A binder for this site on ParE, a plasmid stabilization system protein from Duganella sp. CF402, has to cover exposed leucines on the target's helices while accommodating the charged side chains among them and the polar backbone of a neighboring strand. The structures and outcomes below came from a structural model, so they are plausible predictions that no measurement has verified.

Target sequence: MVPSGNGAPAKLVIHWSPQAKQALSDTLLRIDQQDPRTSRLVLQRLERVLAVLAVRPELGTQVSRTGFRRFFIPKTGHYIDYRILGDEILISKWRRLTRRRKN

Starting 84-residue minibinder, the first baseline: NKEIKELIDALLDLFLSILQLMQQDEEPTEKAEEYLEKMEEALKKLKKLKKKSGGKAKKFPAAYRFYVRLYQEGKARIKKRKSA

Predicted structure:
């Protein structure tokens, strides 16, 4: 058995890269101009995802690089990319799910 | 509009820091209250910059109202913690 501590492990600290903060700000401001209630809902849904990831950071899907993970924000059409760095989480991207792009 | 961008970045940073603190039960509210005060100060500066621009930027009122709402969300979370 691999013990996970006292059954209520400390929550990881979440940091945002400057690029991810800028993208989040731009997105929320754009949505708020159209409907402030929608921007509030997006933020609340993001907050719930962050609370989950703070205790279960492994839940995101691994993406193209070792260590990068992706988690979709329900009902928003957006996702975050993040990395687990010891006892911290660094959110590196905030992105809207877009149509097909060249790979 | 470098000064406006810096204020907006700070407002988002401060709000996200309040959210992080409110997820940690052992943290006292004093730090979050400090961040909330800094948000209020940033909002006052942002409002003054809006007046200096002549109030012609249509996007600026929506941005200002959004960050006022974030301030109110932060305040409500701190108040709920203190009354628990």
């Amino acid at each position: 058995m691999v013990p996970s501590g006292n059954g209520a492990p400390a929550k990881l600290v979440i940091h945002w890269s400057p690029q991810a903060k800028q993208a989040l700000s731009d997105t929320l401001l754009r949505i708020d101009q159209q409907d402030p209630r929608t921007s509030r809902l997006v933020l609340q849904r993001l907050e719930r995802v962050l609370a989950v990831l703070a205790v279960r950071p492994e839940l995101g899907t691994q993406v193209s690089r070792t260590g990068f993970r992706r988690f979709f924000i329900p009902k928003t059409g957006h996702y975050i990319d993040y990395r687990i760095l010891g006892d911290e989480i660094l959110i590196s991207k905030w992105r809207r799910l877009t149509r097909r792009r060249k790979n | 509009n470098k000064e406006i961008k810096e204020l907006i970045d700070a407002l988002l940073d401060l709000f996200l820091s309040i959210l992080q603190l409110m997820q940690q039960d052992e943290e006292p509210t004093e730090k979050a209250e400090e961040y909330l005060e800094k948000m209020e100060e940033a909002l006052k500066k942002l409002k003054k910059l809006k007046k200096k621009s002549g109030g012609k930027a249509k996007k600026f009122p929506a941005a200002y109202r959004f960050y006022v709402r974030l301030y109110q969300e932060g305040k409500a979370r701190i108040k709920k913690r203190k009354s628990a």

In the starting model, binder helices 1 and 3 formed the interface. All mutations were in the binder.

The first design was L16V, at a helix 1 leucine that lay against target Trp16 and Lys21. This variant was predicted to be a much weaker binder than the baseline. Valine kept Trp16 but lost Lys21, probably because it is too short to span both.

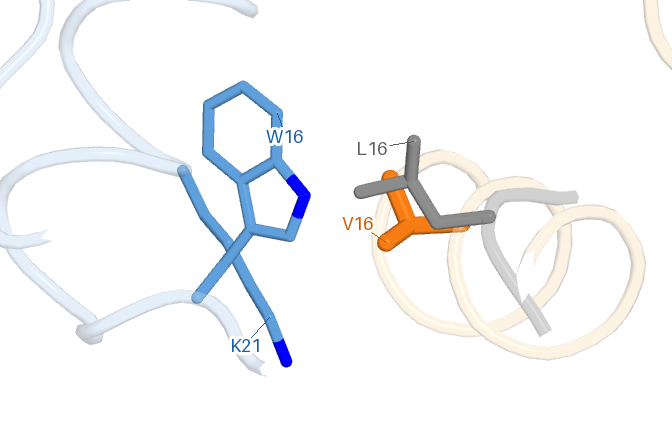
L16V beside target Trp16 and Lys21, with the old side chain gray, the new one orange and target residues blue. Each close-up shows one of several predicted models, with close polar atoms joined by dashes; a bond that most other predictions lack is treated as absent in the text.

Next came Q20A with G74L. Gln20 in helix 1 rested on target Val13 and hydrogen-bonded to the Ile14 backbone, while Gly74 in helix 3 had no stable contact. The change was computed to be neutral for binding. Ala20 only grazed Ile14 and Leu74 made no lasting contact, suggesting that the hydrogen bond was dispensable or its loss was offset.

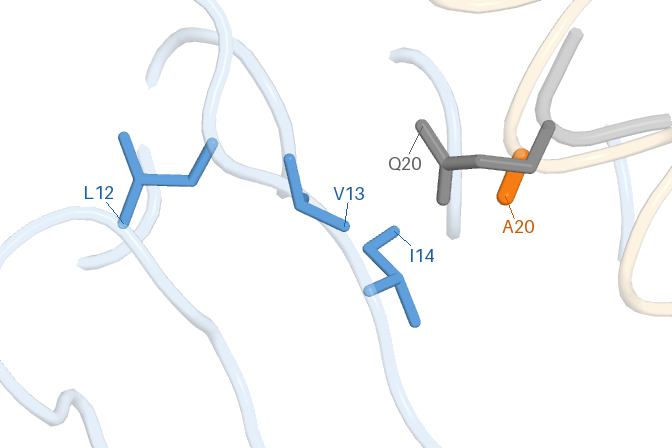
Q20A beside target Leu12, Val13 and Ile14.

Another design combined F15Y, Q20E and K59N. Phe15 in helix 1 sat on target Leu43, Gln20 bonded to the strand, and Lys59 in helix 3 brushed target Gln33. Predicted binding was far weaker than the baseline's. Tyr15 kept Leu43 and Asn59 hydrogen-bonded to Gln33, but Glu20 lost the backbone bond. An added hydroxyl or charge may have been costly to bury, though no mutation was isolated.

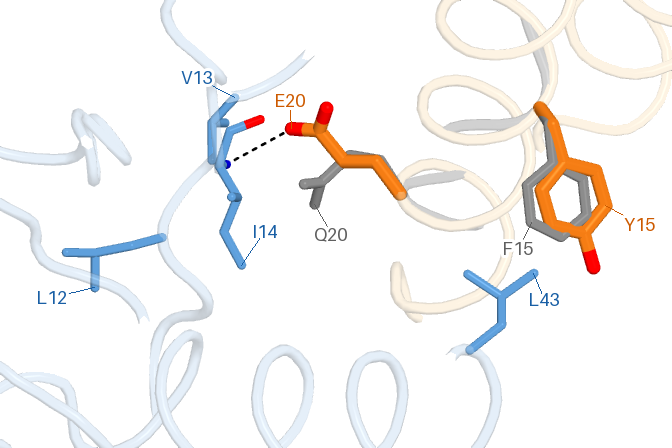
Q20E and F15Y with target Leu12, Val13, Ile14 and Leu43.

F66L altered a helix 3 ring lying across target Leu28, Leu29 and Asp32. According to the model, it likely enhanced binding, and it became the baseline. Leucine suited this largely greasy patch but touched the same residues, so the contacts did not explain the gain.

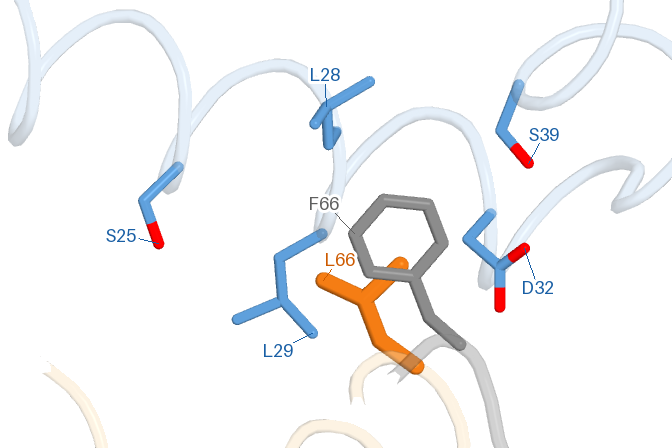
F66L with target Ser25, Leu28, Leu29, Asp32 and Ser39.

F15A, Q20A and K50I then replaced the ring on target Leu43, the glutamine on the target strand and a helix 2 lysine with no steady partner. The computed verdict was strongly detrimental. None of the new residues held a contact. Since Q20A had been tolerated in another combination, uncovering Leu43 was the likelier cause.

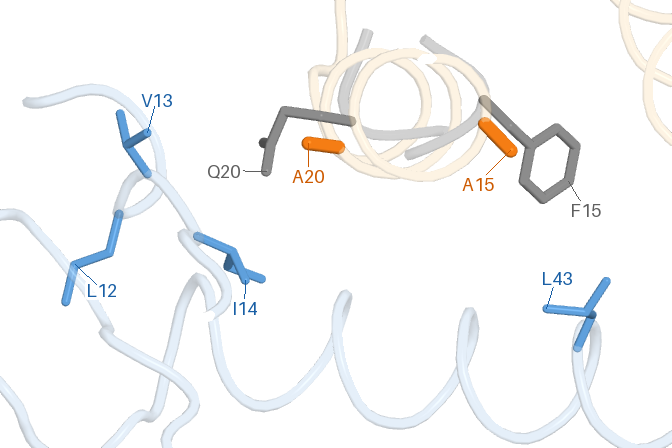
Q20A and F15A with target Leu12, Val13, Ile14 and Leu43.

D9F changed a helix 1 aspartate that just reached target Gln22. In the prediction it disfavored binding, even though the ring settled against target Pro18, Lys21 and Gln22. Perhaps this fairly polar edge preferred an acid near its lysine.

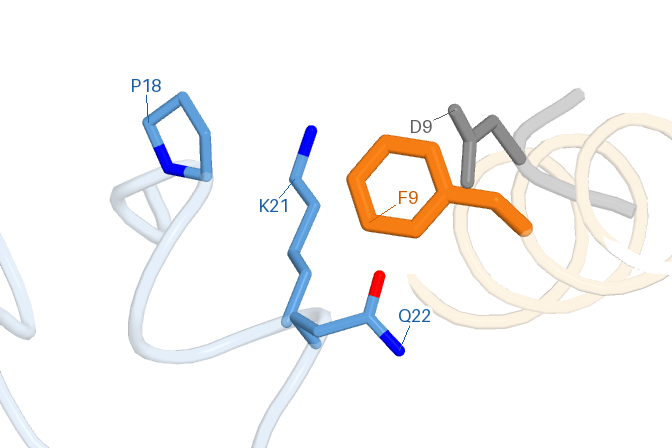
D9F with target Pro18, Lys21 and Gln22.

A62V, L66M and E73A came together in helix 3. Ala62 touched target Gln33, Leu66 covered the Leu28 and Leu29 patch, and Glu73 formed a salt bridge with target Arg40. The variant was modelled as a much weaker binder. Val62 added target Asp32 and Met66 kept the patch, but Ala73 lost Arg40, making the missing charge pair a plausible culprit.

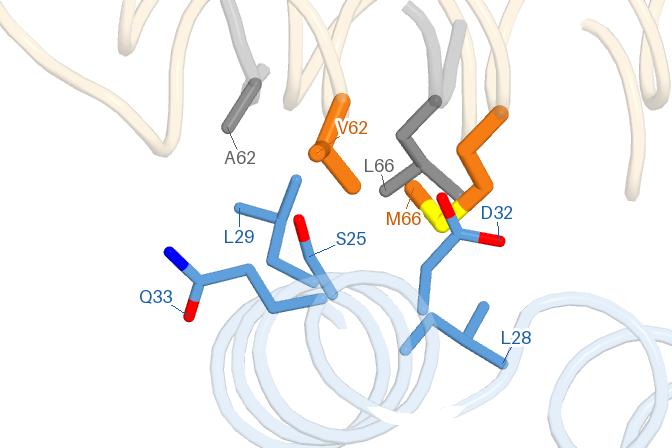
L66M and A62V with target Ser25, Leu28, Leu29, Asp32 and Gln33.

F15M with E73M revisited the partners of target Leu43 and Arg40. The change was predicted to hurt binding badly. Each methionine still touched its partner, but the ring and the salt bridge were gone, and either loss could have mattered.

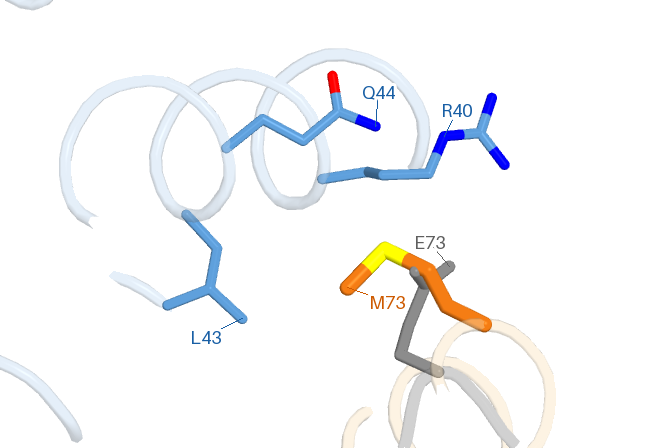
E73M with target Arg40, Leu43 and Gln44.

F15I alone tested the ring on target Leu43. Computed binding was weaker than the baseline's. Ile15 made no steady contact, and binder Leu66 and Tyr67 lost their holds on target Leu29 and Ser25, respectively. Hydrophobicity alone apparently could not replace phenylalanine's reach and shape.

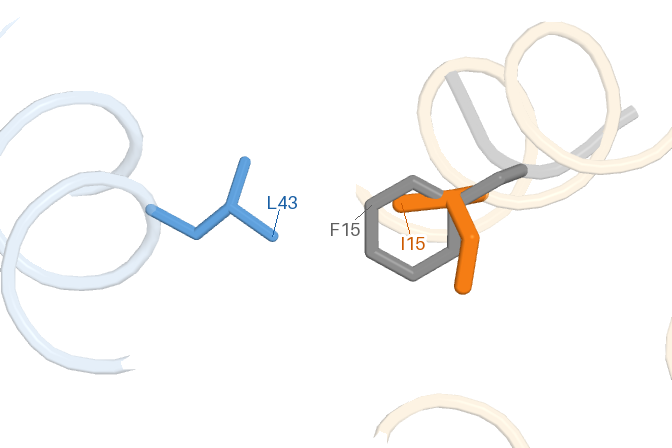
F15I beside target Leu43.

L16Y and R77Y replaced the leucine on target Trp16 and Lys21 and a helix 3 arginine salt-bridged to target Glu47. The model indicated that they likely diminished binding greatly. It found no reliable binding arrangement, so crowding at position 16 and the loss of charge at 77 remained guesses.

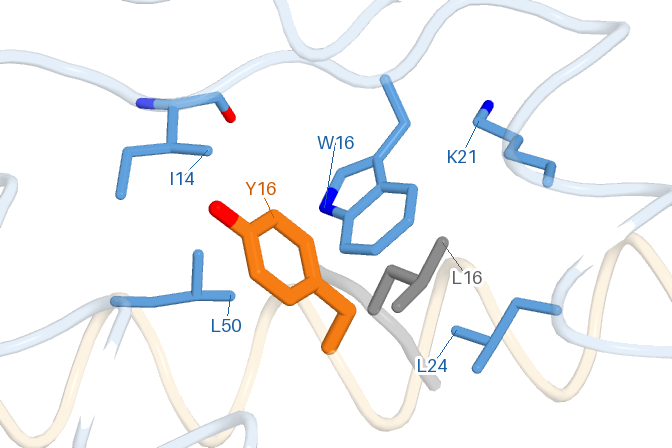
L16Y with target Ile14, Trp16, Lys21, Leu24 and Leu50.

E33D shortened a helix 2 glutamate that had no lasting target contact. The predicted verdict was strongly detrimental. Asp33 also stayed clear of the target, yet binder Leu66 lost target Asp32 and binder Tyr67 lost its bond to target Ser25. Aspartate is a poorer helix former and may have disturbed the bundle, though the contacts did not establish a cause.

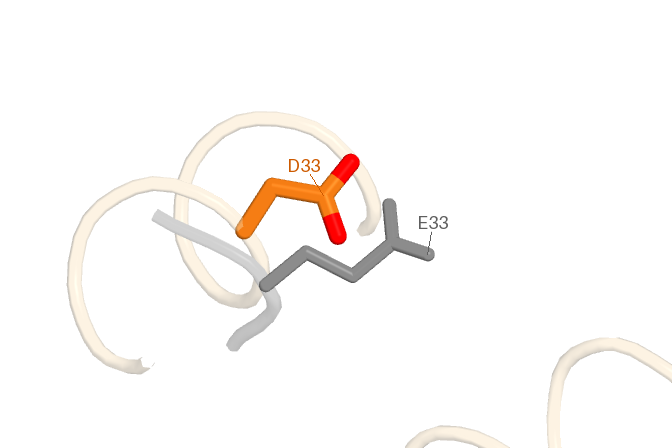
E33D, with no target residue near enough to draw.

L12M, Q20S and Q23L all fell in helix 1. Binder Leu12 touched target Lys21, and Gln20 bonded to the target Ile14 backbone. Gln23 lay on target Leu50 and Ala51, with a backbone hydrogen bond to Lys11. Together the mutations were predicted to favor binding, and all were carried forward. Met12 reached target Leu24 and Ser25, Ser20 kept the strand bond, and Leu23 retained glutamine's contacts with a greasier side chain. Binder Gln24 also gained a bond to the target Leu12 backbone. Better nonpolar matching may have helped, but the credit belonged to the set.

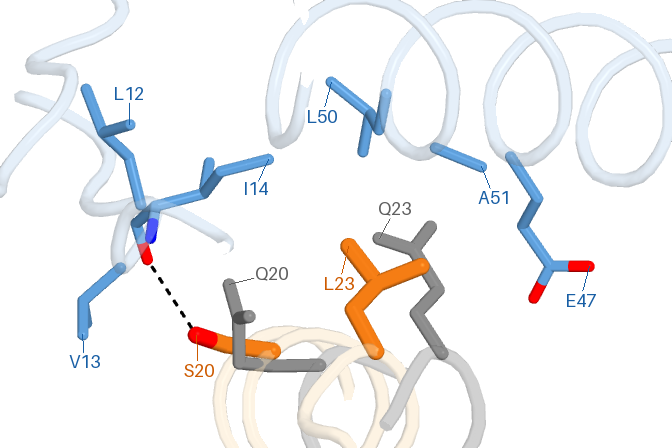
Q23L and Q20S with target Leu12, Val13, Ile14, Glu47, Leu50 and Ala51.

M12W, Q24V and K59Q followed. Met12 lay on target Leu24 and Ser25, loop residue Gln24 bonded to the target Leu12 backbone, and Lys59 skimmed target Gln33. This variant was expected to be a much weaker binder. Trp12 added target Lys21, Leu28 and a hydrogen bond to Ser25, Val24 traded its bond for packing on target Lys11 and Val13, and Gln59 lost contact. The bulky indole or the missing backbone bond may have outweighed the extra packing.

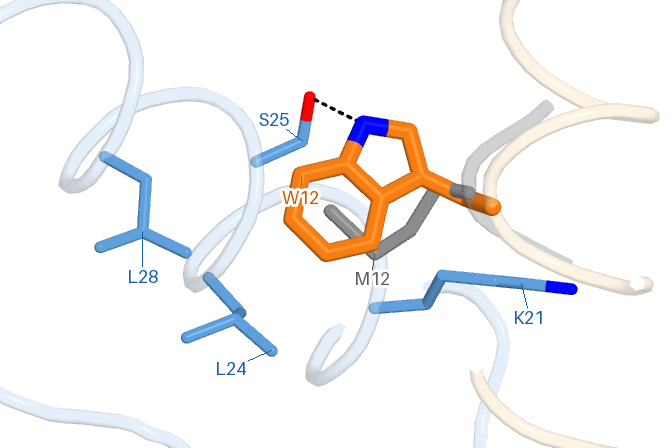
M12W with target Lys21, Leu24, Ser25 and Leu28.

In helix 3, A63M and R69E changed an alanine grazing target Leu29 and an arginine that salt-bridged to target Asp32 and hydrogen-bonded to Ser39. The change was modelled as neutral for binding and was not kept. Met63 still only grazed Leu29, while Glu69 put like charges close together. That this was tolerated suggested the original salt bridge contributed little.

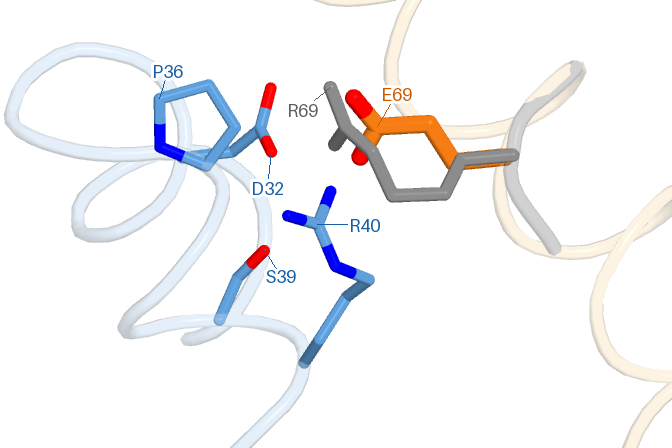
R69E with target Asp32, Pro36, Ser39 and Arg40.

P61K and L66F altered a helix 3 proline with no steady target contact and the leucine on target Leu28 and Leu29. Predicted binding was stronger than the baseline's, and both were kept. Phe66 also reached target Asp32, while Lys61 stayed off the target. Removing proline may have steadied the helix. Since leucine had won earlier, the ring could not be assumed to be the cause.

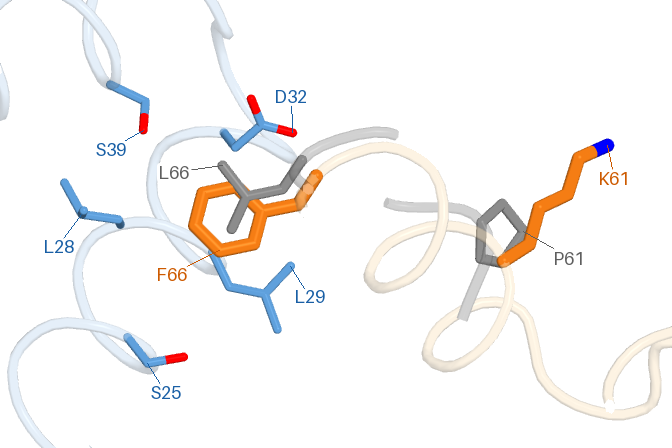
L66F and P61K with target Ser25, Leu28, Leu29, Asp32 and Ser39.

S17T changed a helix 1 serine with no stable target partner. According to the model, it likely had no effect on binding, and it was not kept. Threonine found no partner either, which probably explained the tie.

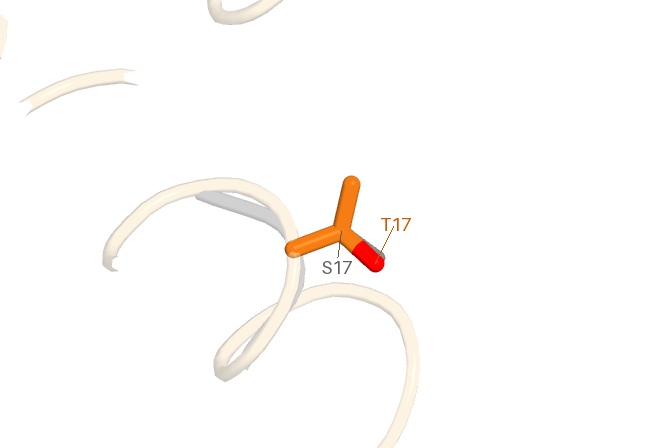
S17T, with no target residue near enough to draw.

The best design overall carried L12M, Q20S, Q23L and P61K, with position 66 back at phenylalanine. It was predicted to bind far better than the start, with a confidently modelled interface.

Final sequence: NKEIKELIDALMDLFLSILSLMLQDEEPTEKAEEYLEKMEEALKKLKKLKKKSGGKAKKFKAAYRFYVRLYQEGKARIKKRKSA

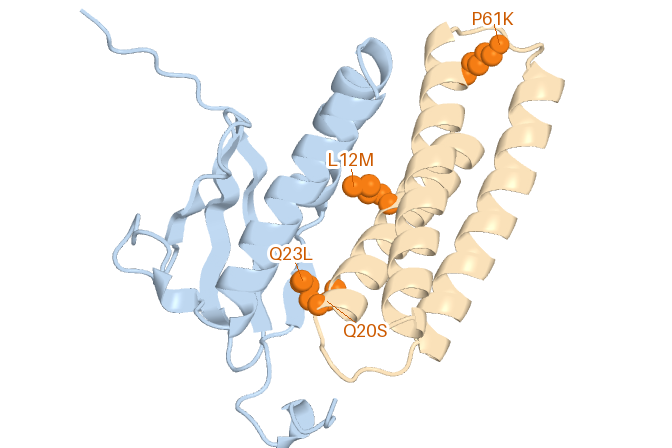
The final complex, with the target pale blue, the binder pale orange and side chains that differ from the start as orange spheres.

For this target, the predictions favored binder Phe15 on target Leu43, binder Leu16 against target Trp16 and Lys21, and leucine or phenylalanine at 66 over target Leu28 and Leu29. As a set, they favored a flexible methionine at 12, a small polar serine at 20 by the strand, and leucine at 23 on target Leu50 and Ala51. They also supported keeping binder Gln24 for its backbone bond, and binder Glu73 and Arg77 opposite target Arg40 and Glu47, although these were only changed in combinations. The predictions argued against shortening Leu16, replacing Phe15, and putting a greasy ring at 9 or aspartate at binder position 33. Extra contacts alone were no guarantee that predicted binding would improve.